# A nanobody against a NUMOD-like domain protein from Lactococcus

The surface covered by this nanobody consisted of strands rich in valine and other nonpolar residues, bordered by loops and glutamate-bearing helices. It belongs to the target, a DNA endonuclease I-HmuI-like NUMOD-like domain-containing protein from Lactococcus. All complexes were modeled, and all outcomes were predicted from them rather than measured.

Target sequence: MTTWTDEMKAQVSKKWLNPFIVLDYKDDVVGVYRNSKQCERENEFGFSSMGIRNCLNGRAKTHKGFRFEKISIELYKESTGEE

Starting nanobody: EVQLVESGGGLVQAGGSLRLFCAASGFDVDFGINAWLRQAPGKRREWVADIVLRNHVRYADSVKDRFTISRDNAKNTVSLQMNSLKPEDTAIYFCARIEYLPPVFYGREEEDYDYWGQGTQVTVSS

Folding the sequences together gives this model.
Amino acid sequence: MTTWTDEMKAQVSKKWLNPFIVLDYKDDVVGVYRNSKQCERENEFGFSSMGIRNCLNGRAKTHKGFRFEKISIELYKESTGEE
Amino acid sequence: EVQLVESGGGLVQAGGSLRLFCAASGFDVDFGINAWLRQAPGKRREWVADIVLRNHVRYADSVKDRFTISRDNAKNTVSLQMNSLKPEDTAIYFCARIEYLPPVFYGREEEDYDYWGQGTQVTVSS
């Protein structure tokens, strides 16, 4: 069993930065996430990683009535305060 | 030290216009979330409009198409242009700020904001 330090976890998390915003039916931004896995874990709408990725890859327009748009890593870090 | 100072309030007739300004110090208005909220007599502060993620503006349904939020980076101000004013727009208007977005920020309760200005009164006569 491999034990990860906080620094190692931070490096892995940083490498998997594929950030995006969530927009509701009015196209208002209602969420910002590091990646689809975080969003699946933390959202309040029942989004699945598969549904999110299908929207981000263009295979679907919406997931559960929401849209998902990629944003730059710079904008993500600036908006959330992550290093 | 973060400070927000509102100005531009006043008395205006229904159908008129006002422009509110929020002078910011201690931070750059290009960053964070900058919002306008209002408090009518006997009510909690209600979210009106904000700028999020640098260039995404959002409006409450009650003011959409009548109000415009904008920022002026050179003056470090956020402003709210209010057109077609109605008596129900009468309130104390506050500028407020959230420094960093949480992952879910749907709905804007007054408890979510980190910083507040003092407020400026807008009164719309019928």

Numbering runs sequentially along each chain, not by an antibody scheme. Every swap was in the nanobody, and each variant was made from and compared with the working design, the best so far.

## 1. H56T and Y100L

Together, H56T in CDR2 and Y100L in CDR3 sent computed binding far down. Binder His56 had rested on target Ile21 and Val29, and binder Tyr100 on target Thr80 and Gly81. Both swaps replaced a flat ring with a smaller, branched side chain, but the variant had no reliable pose to show which mattered.

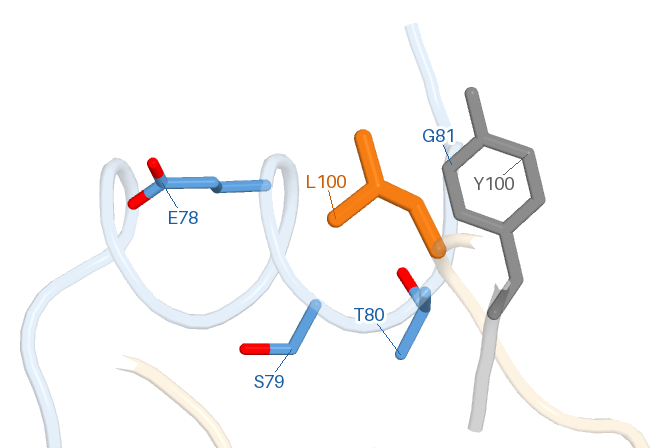
Y100L overlaid on the earlier pose near target Thr80 and Gly81, with the old side chain gray, the new one orange and target residues blue. Dashes in these pictures mark polar contacts in a single prediction; the description keeps to bonds found in a majority of the models.

## 2. R54W, H56R and V104M

Combining R54W and H56R in CDR2 with V104M in CDR3 left the ranking about level, so the starting design stayed. Binder Trp54 still touched target Leu75 but lacked arginine's salt bridge to Glu78. Binder Arg56 left target Ile21 and paired with Glu69, while approaching the like-charged Arg67. The longer Met104 reached target Val30 and Phe45 as well as Tyr33. Gains and losses may have canceled.

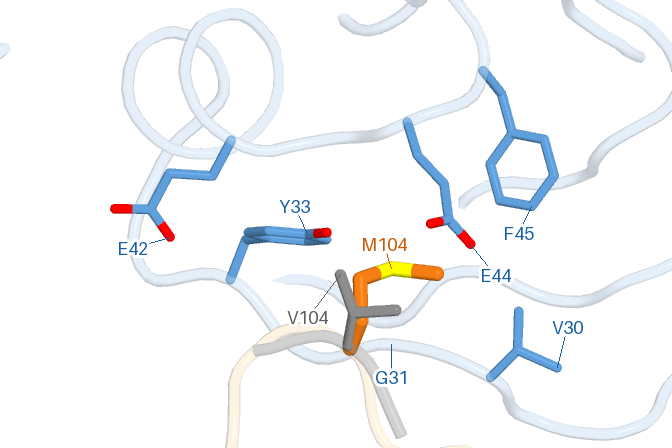
V104M beside target Val30, Tyr33 and Phe45.

## 3. R58D and L101Q

The variant carrying R58D in CDR2 and L101Q in CDR3 ranked far lower and could not be placed reliably. Binder Arg58 had lain against target Asp28 and hydrogen-bonded to the Val29 backbone, while binder Leu101 had touched target Val32 and Ser79. An acid beside Asp28 or a polar amide beside Val32 could each have been costly.

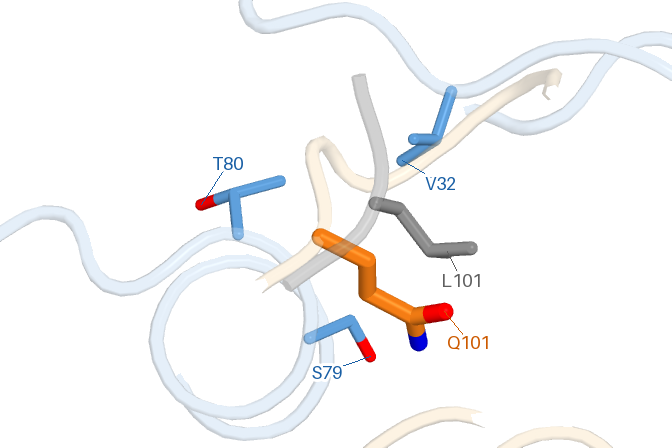
L101Q overlaid on the earlier pose near target Val32, Ser79 and Thr80.

## 4. F105E

Alone, the CDR3 swap F105E was predicted to diminish binding greatly. Binder Phe105 had covered target Val29, Val30 and Gly31, with a main-chain hydrogen bond to Val30. Glutamate could in principle keep that bond, yet no dependable pose emerged. This suggested that the patch needed nonpolar cover and poorly tolerated a buried charge.

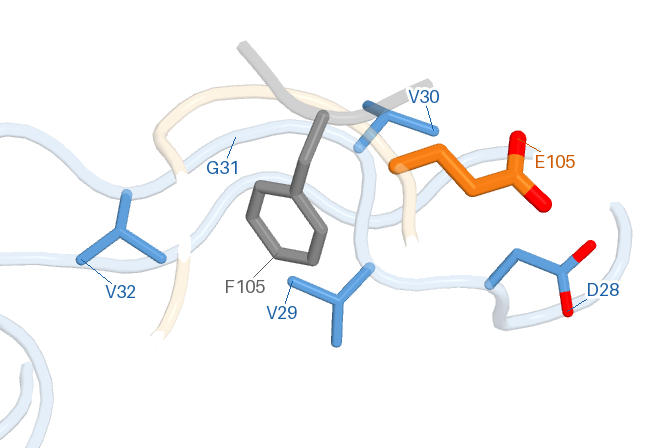
F105E beside target Val29, Val30 and Gly31.

## 5. H56W and F105S

With H56W and F105S, the nanobody heavily underperformed in silico, and its placement was uncertain. A small, polar serine could hardly replace the binder's phenyl ring over target Val29 to Gly31, consistent with the preceding variant. The bulky tryptophan may also have crowded target Ile21 and Val29.

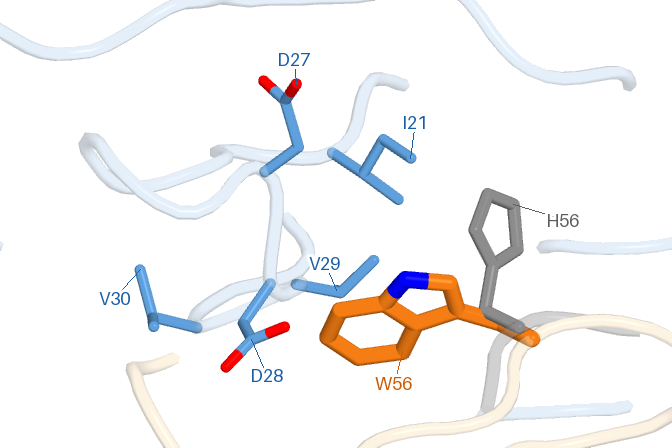
H56W overlaid on the earlier pose near target Ile21 and Val29.

## 6. F31G, H56R and V104M

Computed binding went up with F31G in CDR1 plus H56R and V104M, and this became the working design. Binder Arg56 traded contact with target Ile21 for a salt bridge to Glu69, and the flexible Met104 touched target Phe45 as well as Tyr33. Binder Gly31 gave up phenylalanine's contact with target Glu78, which now lay near the like-charged binder Asp30. The added nonpolar packing may have helped, but no swap was isolated.

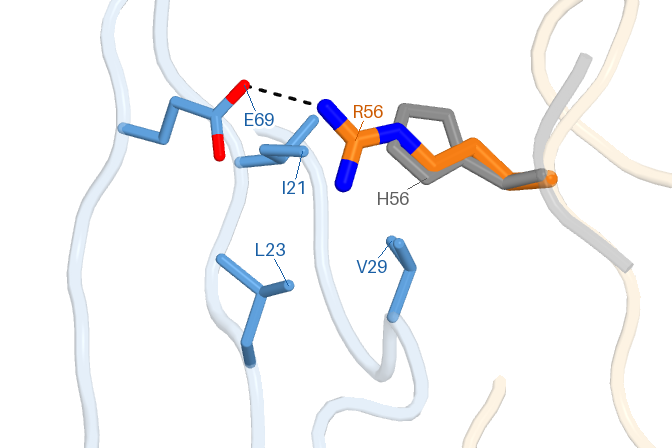
H56R among target Ile21, Leu23, Val29 and Glu69.

## 7. R54W and D112F

Adding R54W and the CDR3 swap D112F lowered the ranking. Binder Trp54 spread over target Glu74, Leu75 and Glu78, with a hydrogen bond replacing the salt bridge to Glu78. Binder Tyr106 also gained target Phe45, while position 112 made no lasting contact. Charge pairing may have suited this acidic helix better than broader packing did.

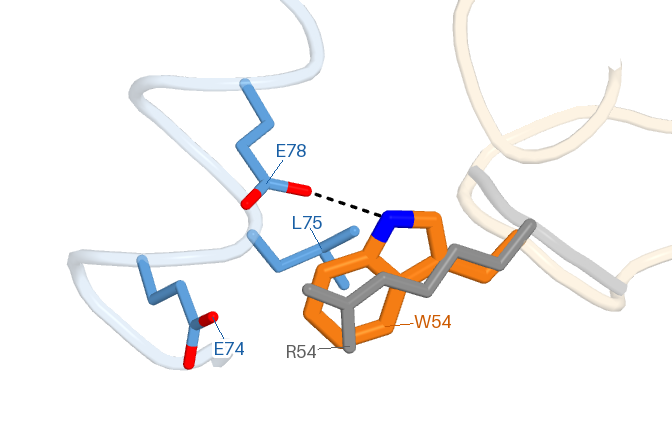
R54W beside target Glu74, Leu75 and Glu78.

## 8. Y100T and Y106R

The CDR3 swaps Y100T and Y106R cut computed binding sharply and left no trustworthy pose. The binder's tyrosines had covered target Thr80 and Gly81, and Val30, respectively. Threonine offers less surface and arginine brings charge toward a nonpolar residue, so either could have contributed.

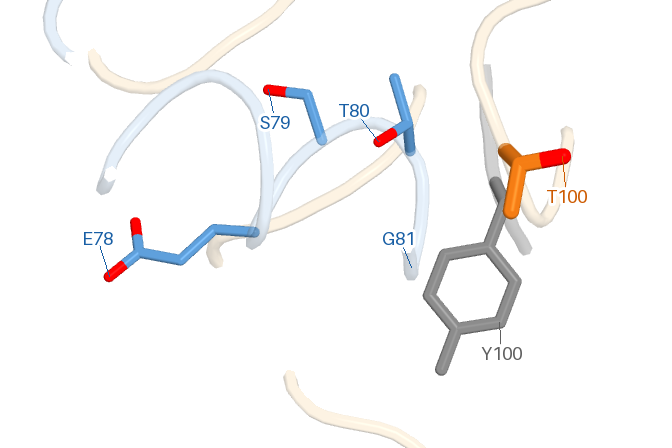
Y100T near target Ser79, Thr80 and Gly81.

## 9. I98R and D112F

Paired in CDR3, I98R and D112F were predicted to boost binding, and both were carried forward. Neither position touched the target steadily before or after, and binder Leu101 lost its packing against target Ser79. The contacts did not explain the gain, though an effect on loop shape was possible.

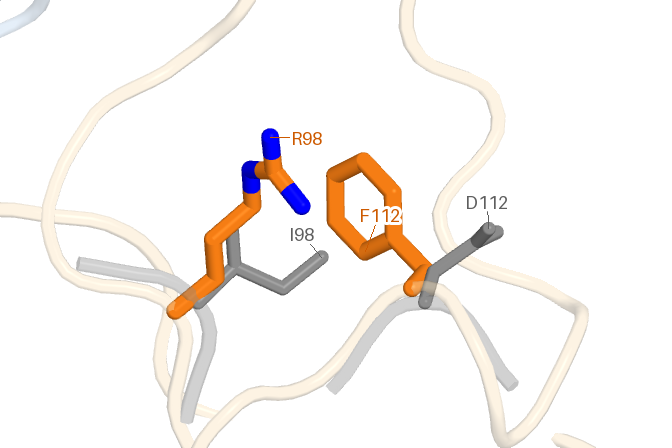
I98R and D112F, with no target residue near enough to draw.

## 10. L53N and Y100N

Introducing L53N in CDR2 with Y100N dropped the variant far down the ranking, with no credible placement. Binder Leu53 had bridged target Ile21, Val29 and Leu75, a nonpolar cluster whose side chains offer an amide no hydrogen-bond partners. Losing that fit, the tyrosine over target Thr80 and Gly81, or both probably accounted for the fall.

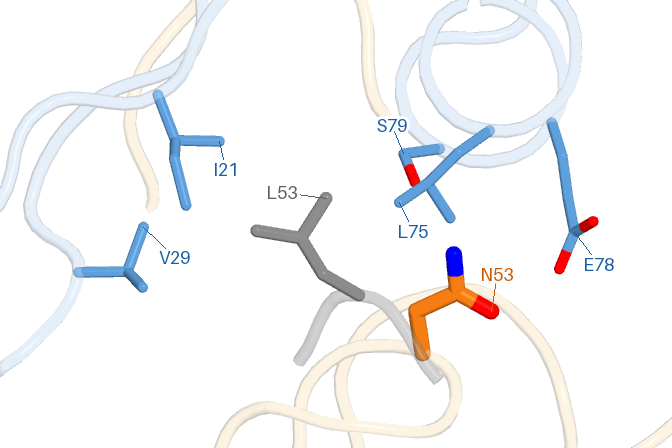
L53N overlaid on the earlier pose among target Ile21, Val29 and Leu75.

## 11. I33L

The single CDR1 swap I33L outperformed the working design in silico and was kept. Neither isomer made steady contact with the target, so the interface offered no explanation. Moving the side chain's branch point may have adjusted packing within the nanobody.

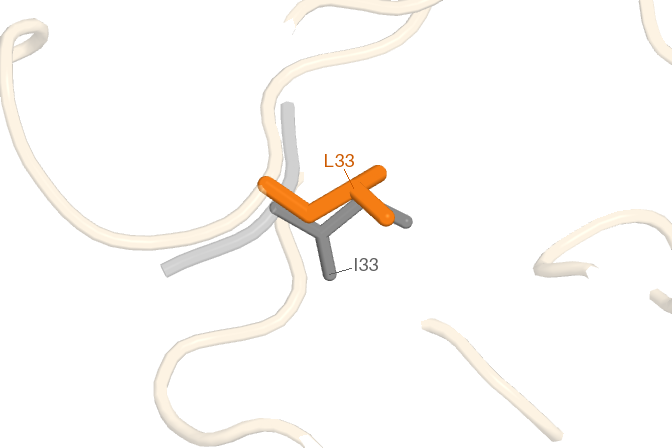
I33L, with no target residue within drawing distance.

## 12. R58L and P103Y

Computed binding fell steeply with R58L in CDR2 and P103Y in CDR3. Binder Leu58 still touched target Asp28, but without a positive charge or the hydrogen bond to the Val29 backbone. Binder Tyr103 kept proline's contacts and added a hydrogen bond to target Gln38, while its neighbor Met104 lost target Tyr33. The new bond apparently did not repay these losses.

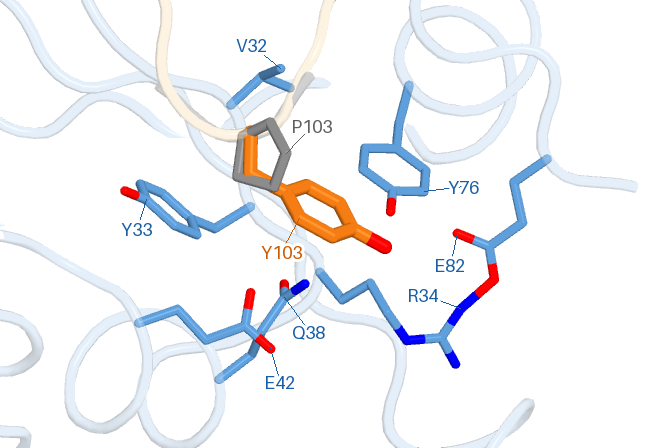
P103Y near target Val32, Tyr33 and Gln38.

## 13. Y59A

The CDR2 swap Y59A left predicted binding essentially unchanged and was not adopted. Neither side chain engaged the target steadily, suggesting that this ring was dispensable despite following Arg58 in the binder.

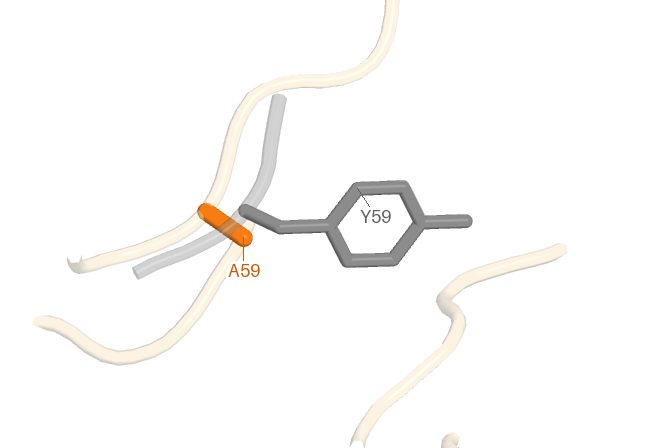
Y59A, with no target residue close enough to show.

## 14. R56K, P102F and P103T

A variant with R56K in CDR2 and P102F and P103T in CDR3 ranked much lower. The binder's shorter Lys56 kept target Val29 but missed Glu69, and its Phe102, like proline, only grazed target Val32. Binder Thr103 stayed against target Tyr33 but lost the main-chain hydrogen bond to Val32. Removing consecutive prolines may have loosened a loop that aligned with the target strand.

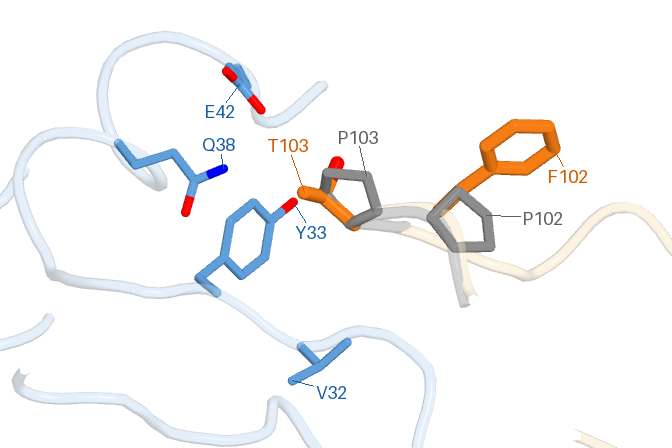
P102F and P103T near target Val32 and Tyr33.

## 15. Y100K, P103Y and M104Y

The CDR3 swaps Y100K, P103Y and M104Y were predicted to diminish binding. Binder Lys100 still lay along target Thr80 and Gly81, so those contacts did not require a ring. Binder Tyr103 added target Gln38 and Glu42, and binder Leu101 regained its packing on Ser79. Binder Tyr104 kept target Phe45 but exchanged Tyr33 for Val30. Rigid rings may have fitted less well despite their reach, though the contacts gave no clear cause.

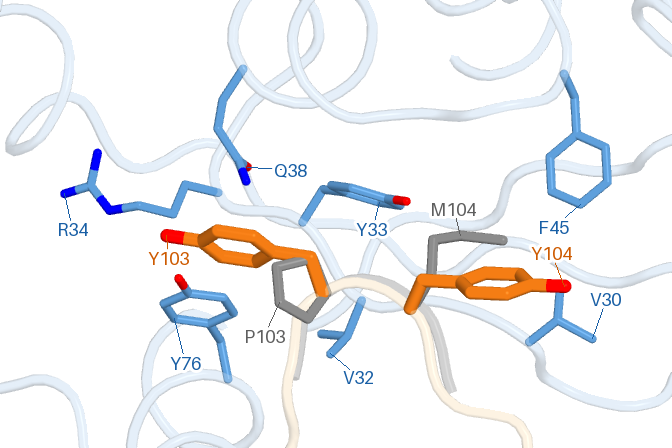
P103Y and M104Y among target Val30, Tyr33, Gln38 and Phe45.

## 16. R56H

The reversion R56H ranked about the same, and the working design kept arginine. Binder His56 recovered target Ile21, held Val29 and lost the Glu69 salt bridge. That bridge therefore seemed exchangeable for packing, and unlikely by itself to explain the gain in variant 6.

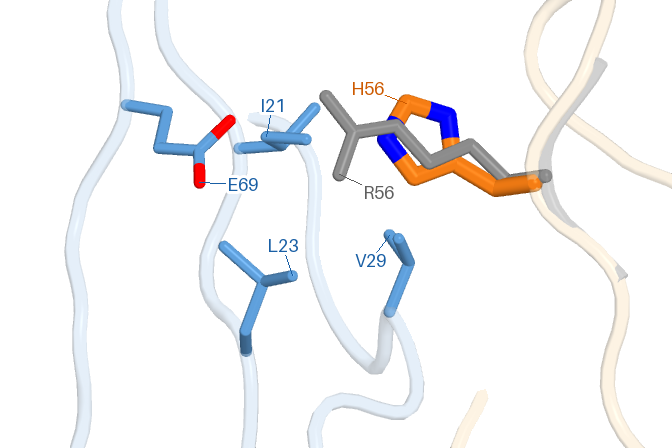
R56H among target Ile21, Leu23, Val29 and Glu69.

## The resulting design

The best design was variant 11, carrying F31G, I33L, H56R, I98R, V104M and D112F. It ranked far above the start, and its interface was modeled with confidence.

Final nanobody: EVQLVESGGGLVQAGGSLRLFCAASGFDVDGGLNAWLRQAPGKRREWVADIVLRNRVRYADSVKDRFTISRDNAKNTVSLQMNSLKPEDTAIYFCARREYLPPMFYGREEEFYDYWGQGTQVTVSS

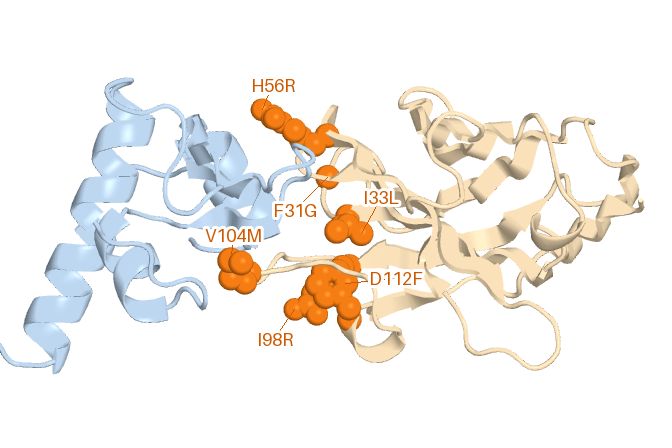
The final complex, with the target pale blue, the binder pale orange and side chains differing from the start as orange spheres.

## What this target wants from a binder

The predictions favored nonpolar cover at the center: binder Leu53 on target Ile21, Val29 and Leu75, binder Phe105 along target Val29 to Val32, and a flexible Met104 against target Tyr33 and Phe45. Binder Leu101, Pro103 and Phe105 supplied main-chain hydrogen bonds, flanked by tyrosines at 100 and 106.

At the rim they favored complementary charges: binder Arg54 with target Glu74 and Glu78, binder Arg58 by target Asp28, and binder Asp61, never varied, with target Lys26. Binder position 56 accepted arginine or histidine. Away from the interface, Leu33 and the pair Arg98 and Phe112 improved computed binding.

The clearest thing to avoid was an acid in place of binder Phe105. Combined swaps also argued, less directly, against polar residues at binder positions 53 and 101, removing the arginines at 54 and 58, and replacing the CDR3 prolines or the tyrosines at 100 and 106. Extra contacts alone did not reliably raise predicted binding.